# Minibinder mutations against a CaMKII association-domain protein

The target was calcium/calmodulin-dependent protein kinase II association-domain domain-containing protein.

Target sequence: MRFVIAATLAFAIVQAQSAAAASSQTCAVVSEADIAKLFDRWNDSLATLNATEVAKNYADDAILLPTLSNKPRLTQAERIDYFAHFLENHPRGNVDSRVIKIGCNSAVDAGTYTFTFKDGSQVPARYTYTYEYKNGTWLISSHHSSMMPEKALAH

Starting binder sequence: QPDFVVDPDASDEEFERQFREFKRAYRRFKRRYRRRRRRGEAGRADAYAAFYYYMLQANFGEDAKRRQ

Predicted starting complex, target first:
Amino acid sequence: MRFVIAATLAFAIVQAQSAAAASSQTCAVVSEADIAKLFDRWNDSLATLNATEVAKNYADDAILLPTLSNKPRLTQAERIDYFAHFLENHPRGNVDSRVIKIGCNSAVDAGTYTFTFKDGSQVPARYTYTYEYKNGTWLISSHHSSMMPEKALAH
Amino acid sequence: QPDFVVDPDASDEEFERQFREFKRAYRRFKRRYRRRRRRGEAGRADAYAAFYYYMLQANFGEDAKRRQ
Repeated sequence: MRFVIAATLAFAIVQAQSAAAASSQTCAVVSEADIAKLFDRWNDSLATLNATEVAKNYADDAILLPTLSNKPRLTQAERIDYFAHFLENHPRGNVDSRVIKIGCNSAVDAGTYTFTFKDGSQVPARYTYTYEYKNGTWLISSHHSSMMPEKALAH
Repeated sequence: QPDFVVDPDASDEEFERQFREFKRAYRRFKRRYRRRRRRGEAGRADAYAAFYYYMLQANFGEDAKRRQ
């Protein structure tokens, strides 16, 4: 009956390893102000007018959900191609309202922002950025932007 | 022109037709918008329409490059 005892020990070792792995997670220490600066980094990169520089704010597997498109941009090449065209009108953003939530090596910054374009137009929109901390840097893990549902246009 | 939608599954022929129609609509919008701004007549509705076209231009341009 020596084989029954060995199987019981193997099962216990597997459960202990799973519990130890869960308890070893280390969370980066970050403030809401630090997370807010990640928008400033993205926004400042727009001034370069260089789509590759803007795309560096995004993780390699980031999800971009741009306004008025049925297609998520799931690769760096797709995000670069998107920003090559977005930058043609020289956009600048300004956050109007914001809520930040901080998790372990993750964060959400959601709210409203206004874009100013080179022709002087200013347009409000809604946003969500999610972030991940990986290899010493915070990168965008997803970005959703949408138009305001604006009934005042009827006036 | 009806609302424009960039369909990633559209044939290249259908995409090129929609993109041409979009470019015509965008040129007409830009002329009207510039005129209205010069006259001090541009308002919130004009800015919202500009944003609509700017975002669609980004989406059409990205899909055009993908098809090359």

All structures and binding effects here were computed, not measured, and may be mistaken.

## Tyr54→Arg

The first candidate replaced Tyr54, in binder helix 2, with arginine. The baseline, here the starting design, had no reliable placement on the target, so the tyrosine had no known partners. The mutation was predicted to be deleterious. Placement remained uncertain, leaving no contacts to explain why.

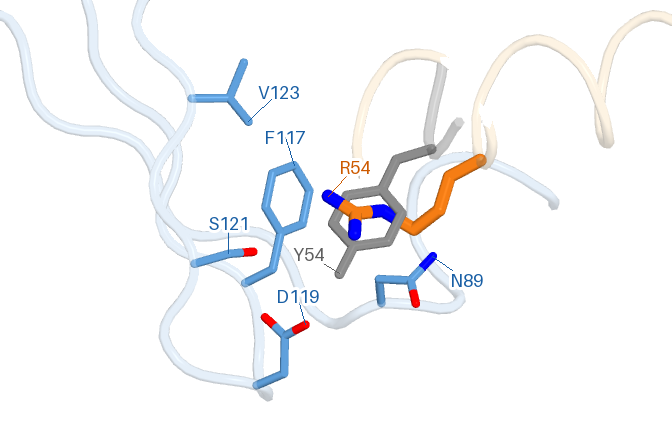
Binder Tyr54→Arg, with the old side chain gray, the new one orange, and target residues including Asn89, Phe117 and Asp119 blue. Only one of the repeated predictions is pictured each time, with dashes for its possible hydrogen bonds; the text counts only contacts that most of the models share.

## Phe51→Trp, Asn59→Trp and Glu62→Arg

This candidate put bulky tryptophans at binder positions 51 and 59 and reversed the charge at 62, all helix 2 sites without established contacts. It was predicted to bind worse than the baseline. No dependable complex emerged, and the mutations' effects could not be separated.

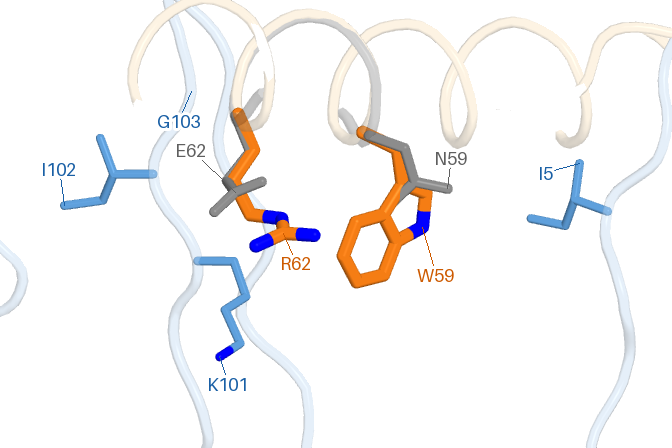
Glu62→Arg and Asn59→Trp with target Ile5, Lys101 and Ile102, the old binder superimposed on the new pose.

## Ala58→Val and Gly61→Lys

Two small helix 2 residues, their partners unknown, gave way to a branched hydrocarbon and a long, positive side chain. The pair was predicted to be neutral, and the baseline stayed. The binder's position was still unresolved.

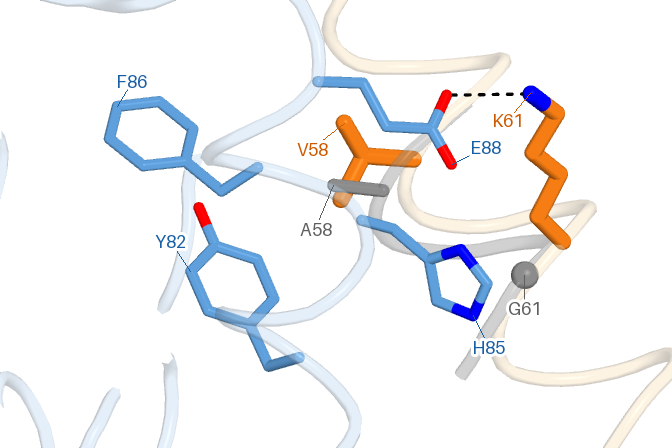
Ala58→Val and Gly61→Lys with target Tyr82, His85, Phe86 and Glu88.

## Tyr48→Arg

Arginine replaced binder Tyr48, a helix 2 aromatic with no assignable contacts. By the score, the candidate was inferior to the baseline. A positive charge here did not by itself define a binding mode.

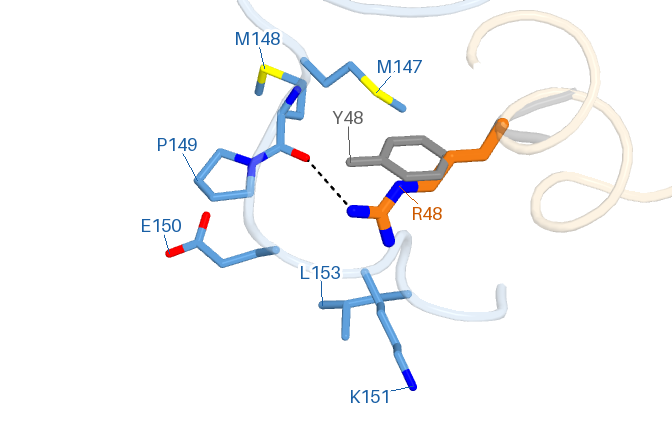
Tyr48→Arg with target Met147, Met148 and Glu150.

## Tyr54→Leu, Ala58→Trp and Lys65→Tyr

These mutations made binder helix 2 more hydrophobic at sites whose partners were undetermined. Together they were predicted to be damaging. The extra nonpolar surface brought no trustworthy docking, so the cause remained unclear.

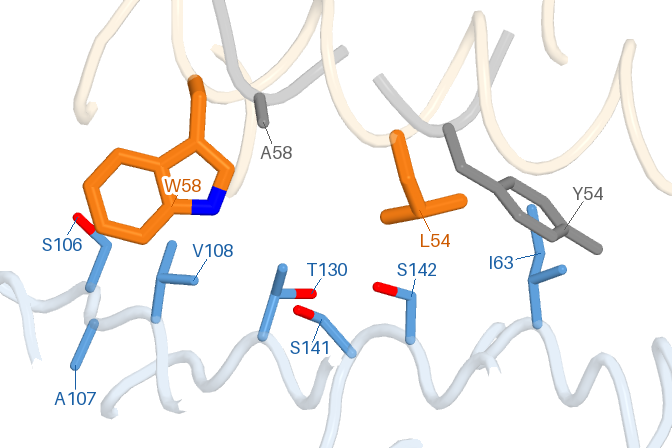
Ala58→Trp and Tyr54→Leu with target Ile63, Val108 and Thr130, the old binder overlaid on the new pose.

## Tyr33→Asn, Tyr54→Leu and Asn59→Ile

The binder lost aromatic rings at position 33 in helix 1 and 54 in helix 2, while polar Asn59 became isoleucine. None of the old residues had reliable contacts. Binding was predicted to be worse, and the model was again too uncertain to suggest a reason.

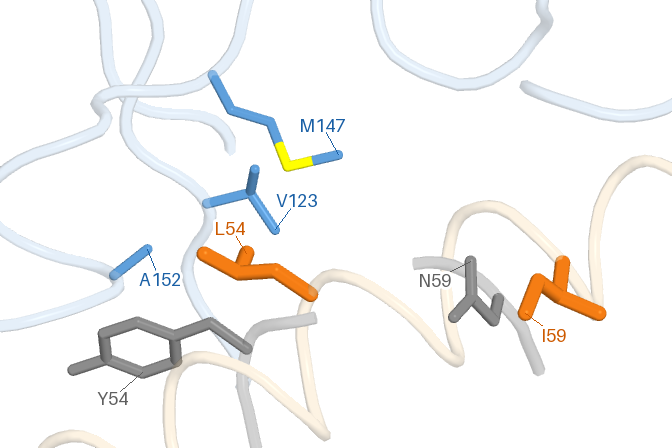
Tyr54→Leu and Asn59→Ile with target Val123, Met147 and Ala152, the old binder aligned to the new pose.

## Leu56→Met

Binder Leu56, in helix 2 and without known partners, became the more flexible but still hydrophobic methionine. The swap was predicted to be deleterious, so the starting design remained the baseline. There was no credible interface to interpret.

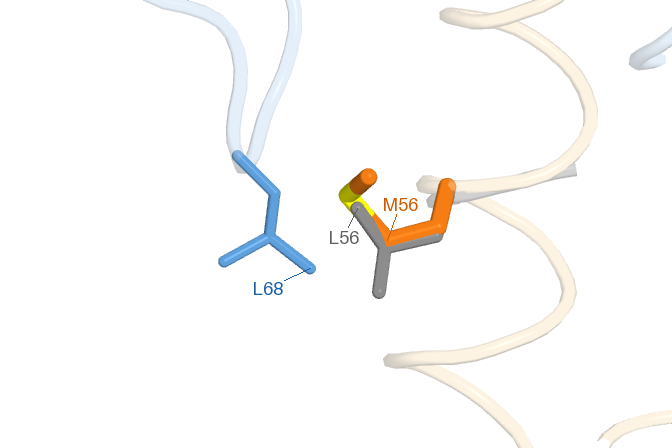
Leu56→Met with target Leu68.

## Tyr48→Arg, Gly61→Lys and Glu62→Ser

This candidate added positive charges at binder positions 48 and 61 and replaced acidic Glu62 with a small serine. These helix 2 sites had no defined contacts beforehand. The combination was predicted to be beneficial and became the baseline.

The binder now docked convincingly. Its Arg48 lay against target Met147 and hydrogen-bonded to the Met148 backbone. Binder Lys61 rested on target His85 and formed a salt bridge with Glu88, while binder Ser62 hydrogen-bonded to target Arg73 and Asp81. Polar anchors spaced along the helix may have fixed its orientation. Tyr48→Arg alone had been inferior, which suggests that it needed support, but this comparison isolated no single mutation.

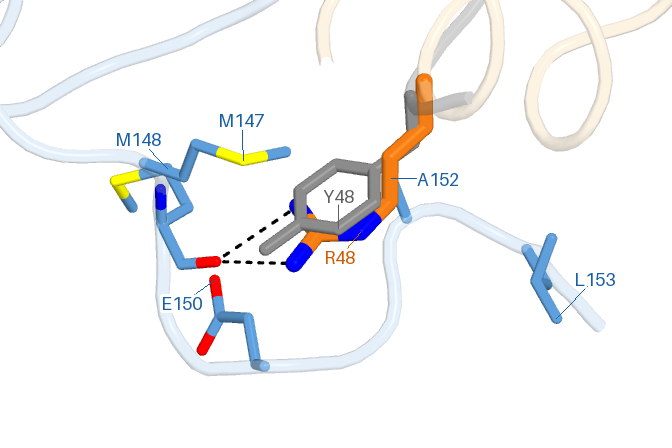
Tyr48→Arg with target Met147, Met148, Glu150 and Leu153.

## Phe51→Leu

Leucine replaced binder Phe51, whose ring projected from helix 2 among target Thr67, Phe117, Val123 and Met147. The candidate was predicted to bind far worse. It lost its defined placement, probably because the smaller, nonaromatic leucine could not fill this largely hydrophobic pocket.

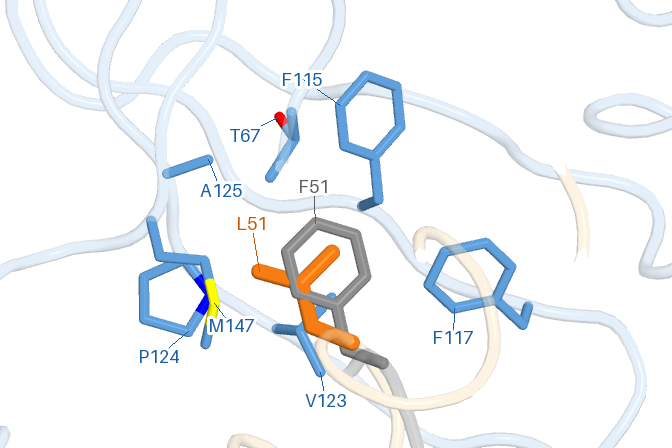
Phe51→Leu with target Thr67, Phe117, Val123 and Met147.

## Arg48→Val, Phe51→Leu and Asn59→Tyr

Here Phe51→Leu came with two more helix 2 mutations. Binder Arg48 had engaged target Met147 and Met148, while binder Asn59 had hydrogen-bonded to the backbone of target Thr67 and Leu68 and touched Ser69. The set was predicted to be severely damaging. No reliable complex remained. Phe51→Leu alone had done as much, so the separate costs of a short valine and a bulky tyrosine were unknown.

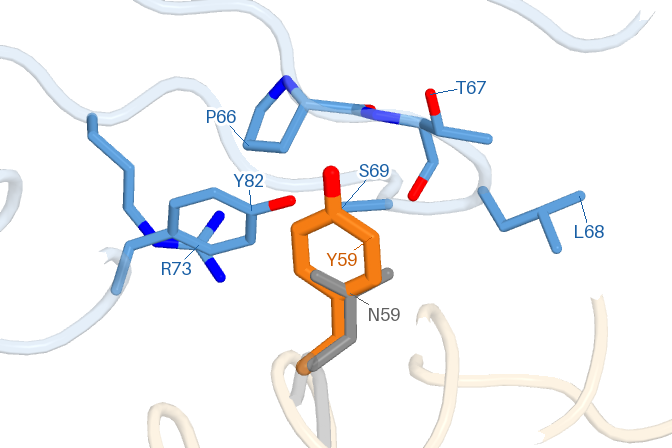
Asn59→Tyr with target Thr67, Leu68 and Ser69, the candidate superimposed on the baseline's pose.

## Ser62→Glu

This reversion restored glutamate at binder position 62, where serine had hydrogen-bonded to target Arg73 and Asp81. The result was far inferior by the score. Docking became uncertain even with binder Arg48 and Lys61 present, showing that the baseline's modelled interface depended on the earlier change to serine. Glutamate was probably too long for the site and repelled by target Asp81.

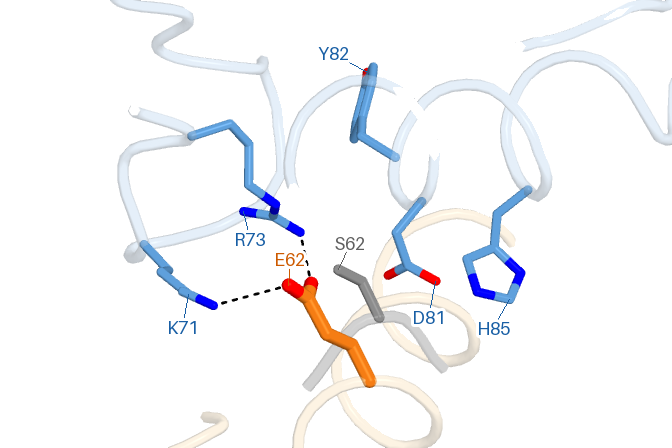
Ser62→Glu with target Arg73, Asp81 and His85.

## Tyr33→Lys

Binder Tyr33, in helix 1, only grazed target Asp119 and Ser121 before being changed to lysine. The mutation was predicted to be strongly deleterious. The binder could no longer be placed reliably, which such marginal contacts do not explain. The ring may instead have supported the binder's own fold.

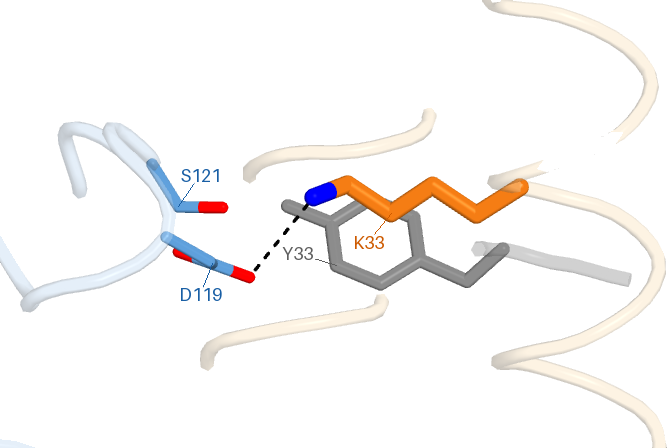
Tyr33→Lys with target Asp119 and Ser121.

## Ala45→Val and Arg48→Asn

In helix 2, valine replaced binder Ala45, which had touched target Leu153, and asparagine replaced binder Arg48, the partner of target Met147 and Met148. Predicted binding was much worse. No settled arrangement survived. Asparagine may have lacked the reach, or valine may have crowded the target loop, but neither was tested alone.

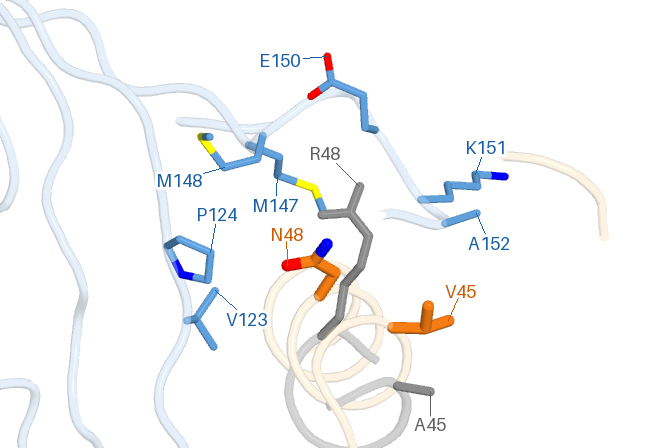
Arg48→Asn and Ala45→Val with target Met147, Met148 and Glu150.

## Ala58→Val

Binder Ala58, in helix 2, contacted only target His85 and was enlarged to valine. This was predicted to be advantageous, and the candidate became the baseline.

Valine reached target Tyr82 and Phe86 as well as His85, probably filling space among their rings. Elsewhere, binder Arg37 and Arg48 gained salt bridges to target Asp119 and Glu150, respectively, and binder Tyr52 met target Met147. Binder Pro8, Phe51 and Tyr54 lost their respective contacts with target Asn70, Thr67 and Asp119. The same valine had been neutral alongside Gly61→Lys in the starting design, so it may have needed an already docked helix.

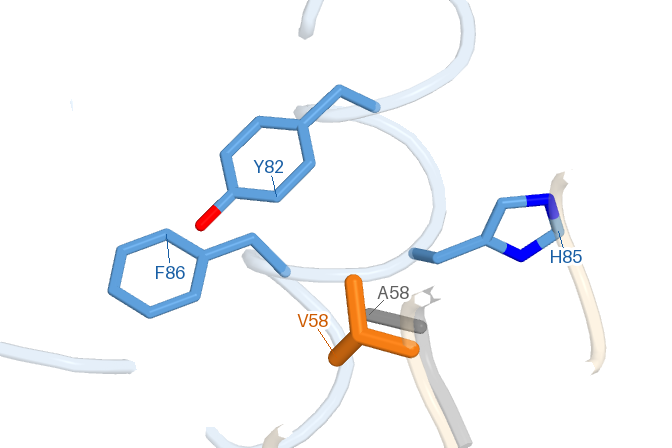
Ala58→Val with target Tyr82, His85 and Phe86.

## Tyr54→Arg on the Val58 baseline

Arginine again replaced binder Tyr54, which now lay against target Phe86, Asn89 and Phe117 and hydrogen-bonded to the backbone of Phe86 and Asn89. The candidate was inferior by the score and was not kept. Arg54 still touched target Asn89 and Phe117, adding a salt bridge to Asp119 and a hydrogen bond to Ser121. In this setting, those gains apparently did not offset losing the backbone bonds and the packing against target Phe86.

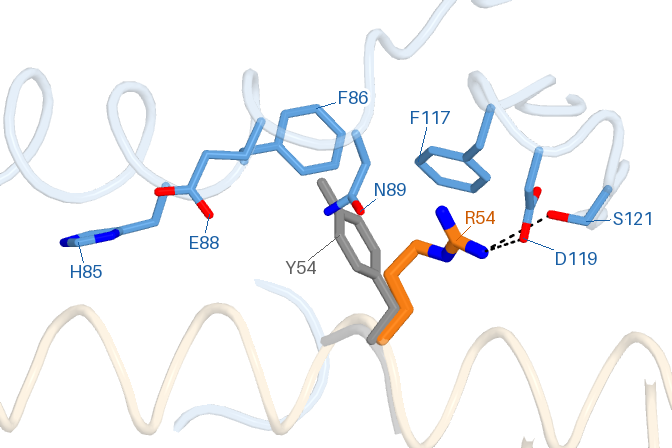
Tyr54→Arg with target Phe86, Asn89, Phe117 and Asp119.

## Arg48→Phe and Met55→Gln

Phenylalanine replaced binder Arg48, which had touched target Met147, bonded to the Met148 backbone and paired with Glu150. Further along helix 2, glutamine replaced binder Met55, which had nestled against target Thr67, Tyr82 and Phe86. The pair was predicted to be highly damaging. The complex became ill defined. Either mutation could have been responsible: a phenyl ring cannot supply arginine's polar bonds, and an amide is a poor match for a mostly nonpolar patch.

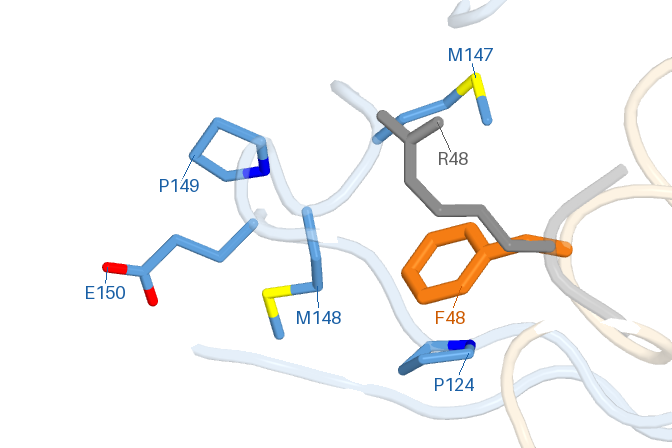
Arg48→Phe with target Met147, Met148 and Glu150.

## Ala47→Asn

Binder Ala47, a helix 2 residue that just brushed target Gln122 and Val123, became asparagine. The candidate was predicted to bind better and was carried forward as the baseline.

Asn47 extended to target Ser121, but its contacts all stayed light. Binder Arg37 settled against target Ser121, the salt bridges from binder Arg37 and Arg48 disappeared, and binder Val58 lost touch with target Phe86. An amide may suit this exposed target strand, though the contacts did not clearly account for the gain.

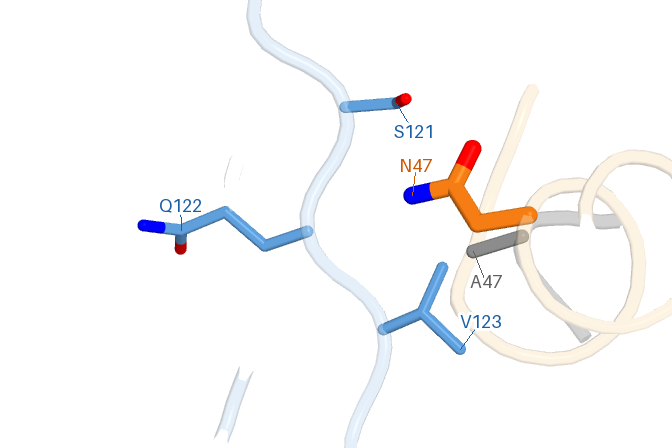
Ala47→Asn with target Ser121, Gln122 and Val123.

## Arg48→Tyr

The original tyrosine returned in place of binder Arg48, which had rested on target Met147 and Glu150 and hydrogen-bonded to the Met148 backbone. The reversion was predicted to be deleterious, so arginine stayed. Tyrosine made the same contacts, leaving the difference unexplained by them. Attraction to target Glu150 may have favored arginine, but only once the helix was docked, since the starting design had shown the opposite preference.

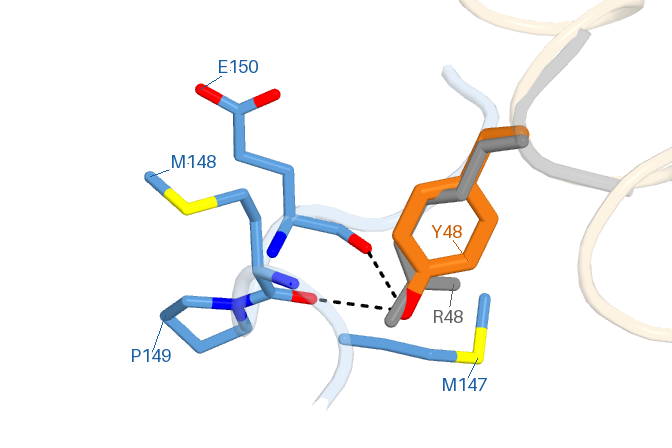
Arg48→Tyr with target Met147, Met148, Pro149 and Glu150.

## Tyr54→Arg and Lys65→Ser

This candidate paired arginine at binder position 54 with serine at 65, both in helix 2. Tyr54 had contacted target Phe86, Asn89 and Phe117 and bonded to the backbone of His85, Phe86 and Asn89. Binder Lys65 had formed a salt bridge with target Asp81. Superior by the score, the candidate became the baseline.

Binder Arg54 again touched target Asn89 and Phe117, paired with Asp119 and hydrogen-bonded to Ser121, while binder Ser65 hydrogen-bonded to target His85. Binder Arg44, Arg48 and Phe51 gained packing against target Glu150, Pro149 and Phe115, respectively. Binder Met55 lost contact with target Tyr82, and binder Asn59 lost a hydrogen bond to target Arg73. Tyr54→Arg alone had twice been inferior, so Ser65, the earlier Asn47, or both may have let the helix settle in a way that accommodated it. Lys65→Ser was never tested alone.

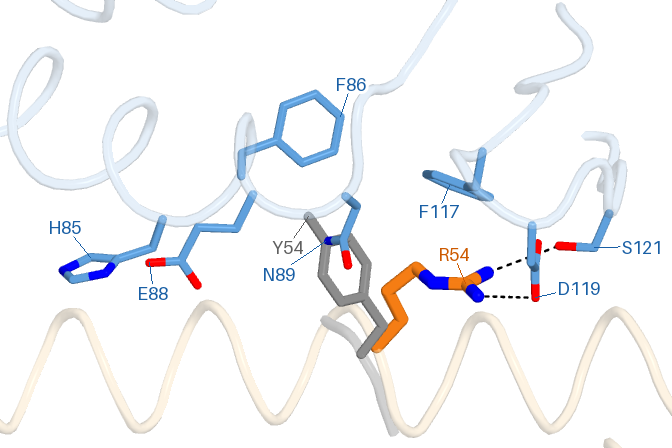
Tyr54→Arg with target Asn89, Phe117, Asp119 and Ser121.

## Ala47→Asn, Tyr48→Arg, Tyr54→Arg, Ala58→Val, Gly61→Lys, Glu62→Ser and Lys65→Ser together

The best design carried these mutations, all in helix 2. It was predicted to bind far better than the start, with a confidently modelled interface.

Final binder sequence: QPDFVVDPDASDEEFERQFREFKRAYRRFKRRYRRRRRRGEAGRADNRAAFYYRMLQVNFKSDASRRQ

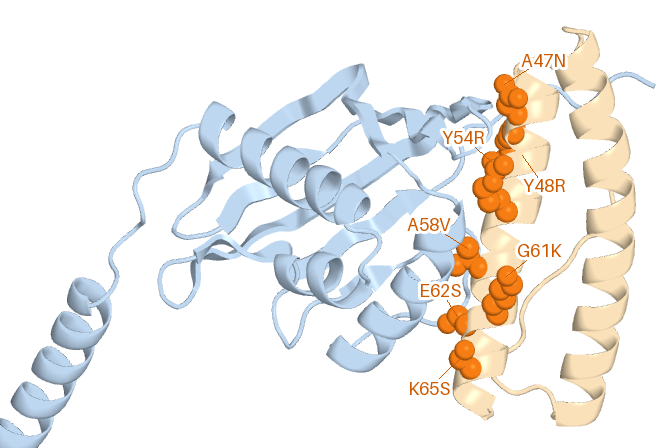
The whole final complex, with the target pale blue, the binder pale orange and the side chains that differ from the start as orange spheres.

The predictions favor a helix with a hydrophobic center and polar anchors on either side. At the center, binder position 51 calls for a phenyl ring among target Phe115, Phe117, Val123 and Met147, and position 58 for valine against target Tyr82, His85 and Phe86. Binder Tyr52 and Met55 extended this surface, though neither was tested alone.

Among the anchors, the predictions favor arginine at binder position 48, along the target loop from Met147 to Glu150, and a small hydroxyl at 62 for target Arg73 and Asp81. Asparagines at binder positions 47 and 59 offered hydrogen bonds to the target backbone. Binder Arg37, Arg44 and Lys61 matched the target's acidic Asp119, Glu150 and Glu88, respectively. Binder Arg54 was favored only in the company of Asn47 and Ser65.

The predictions argue most strongly against glutamate at binder position 62, leucine at 51 and lysine at 33, each of which alone undid the modelled docking. They also disfavor giving up binder Arg48 once the helix is docked, since every candidate that did so was predicted to bind worse.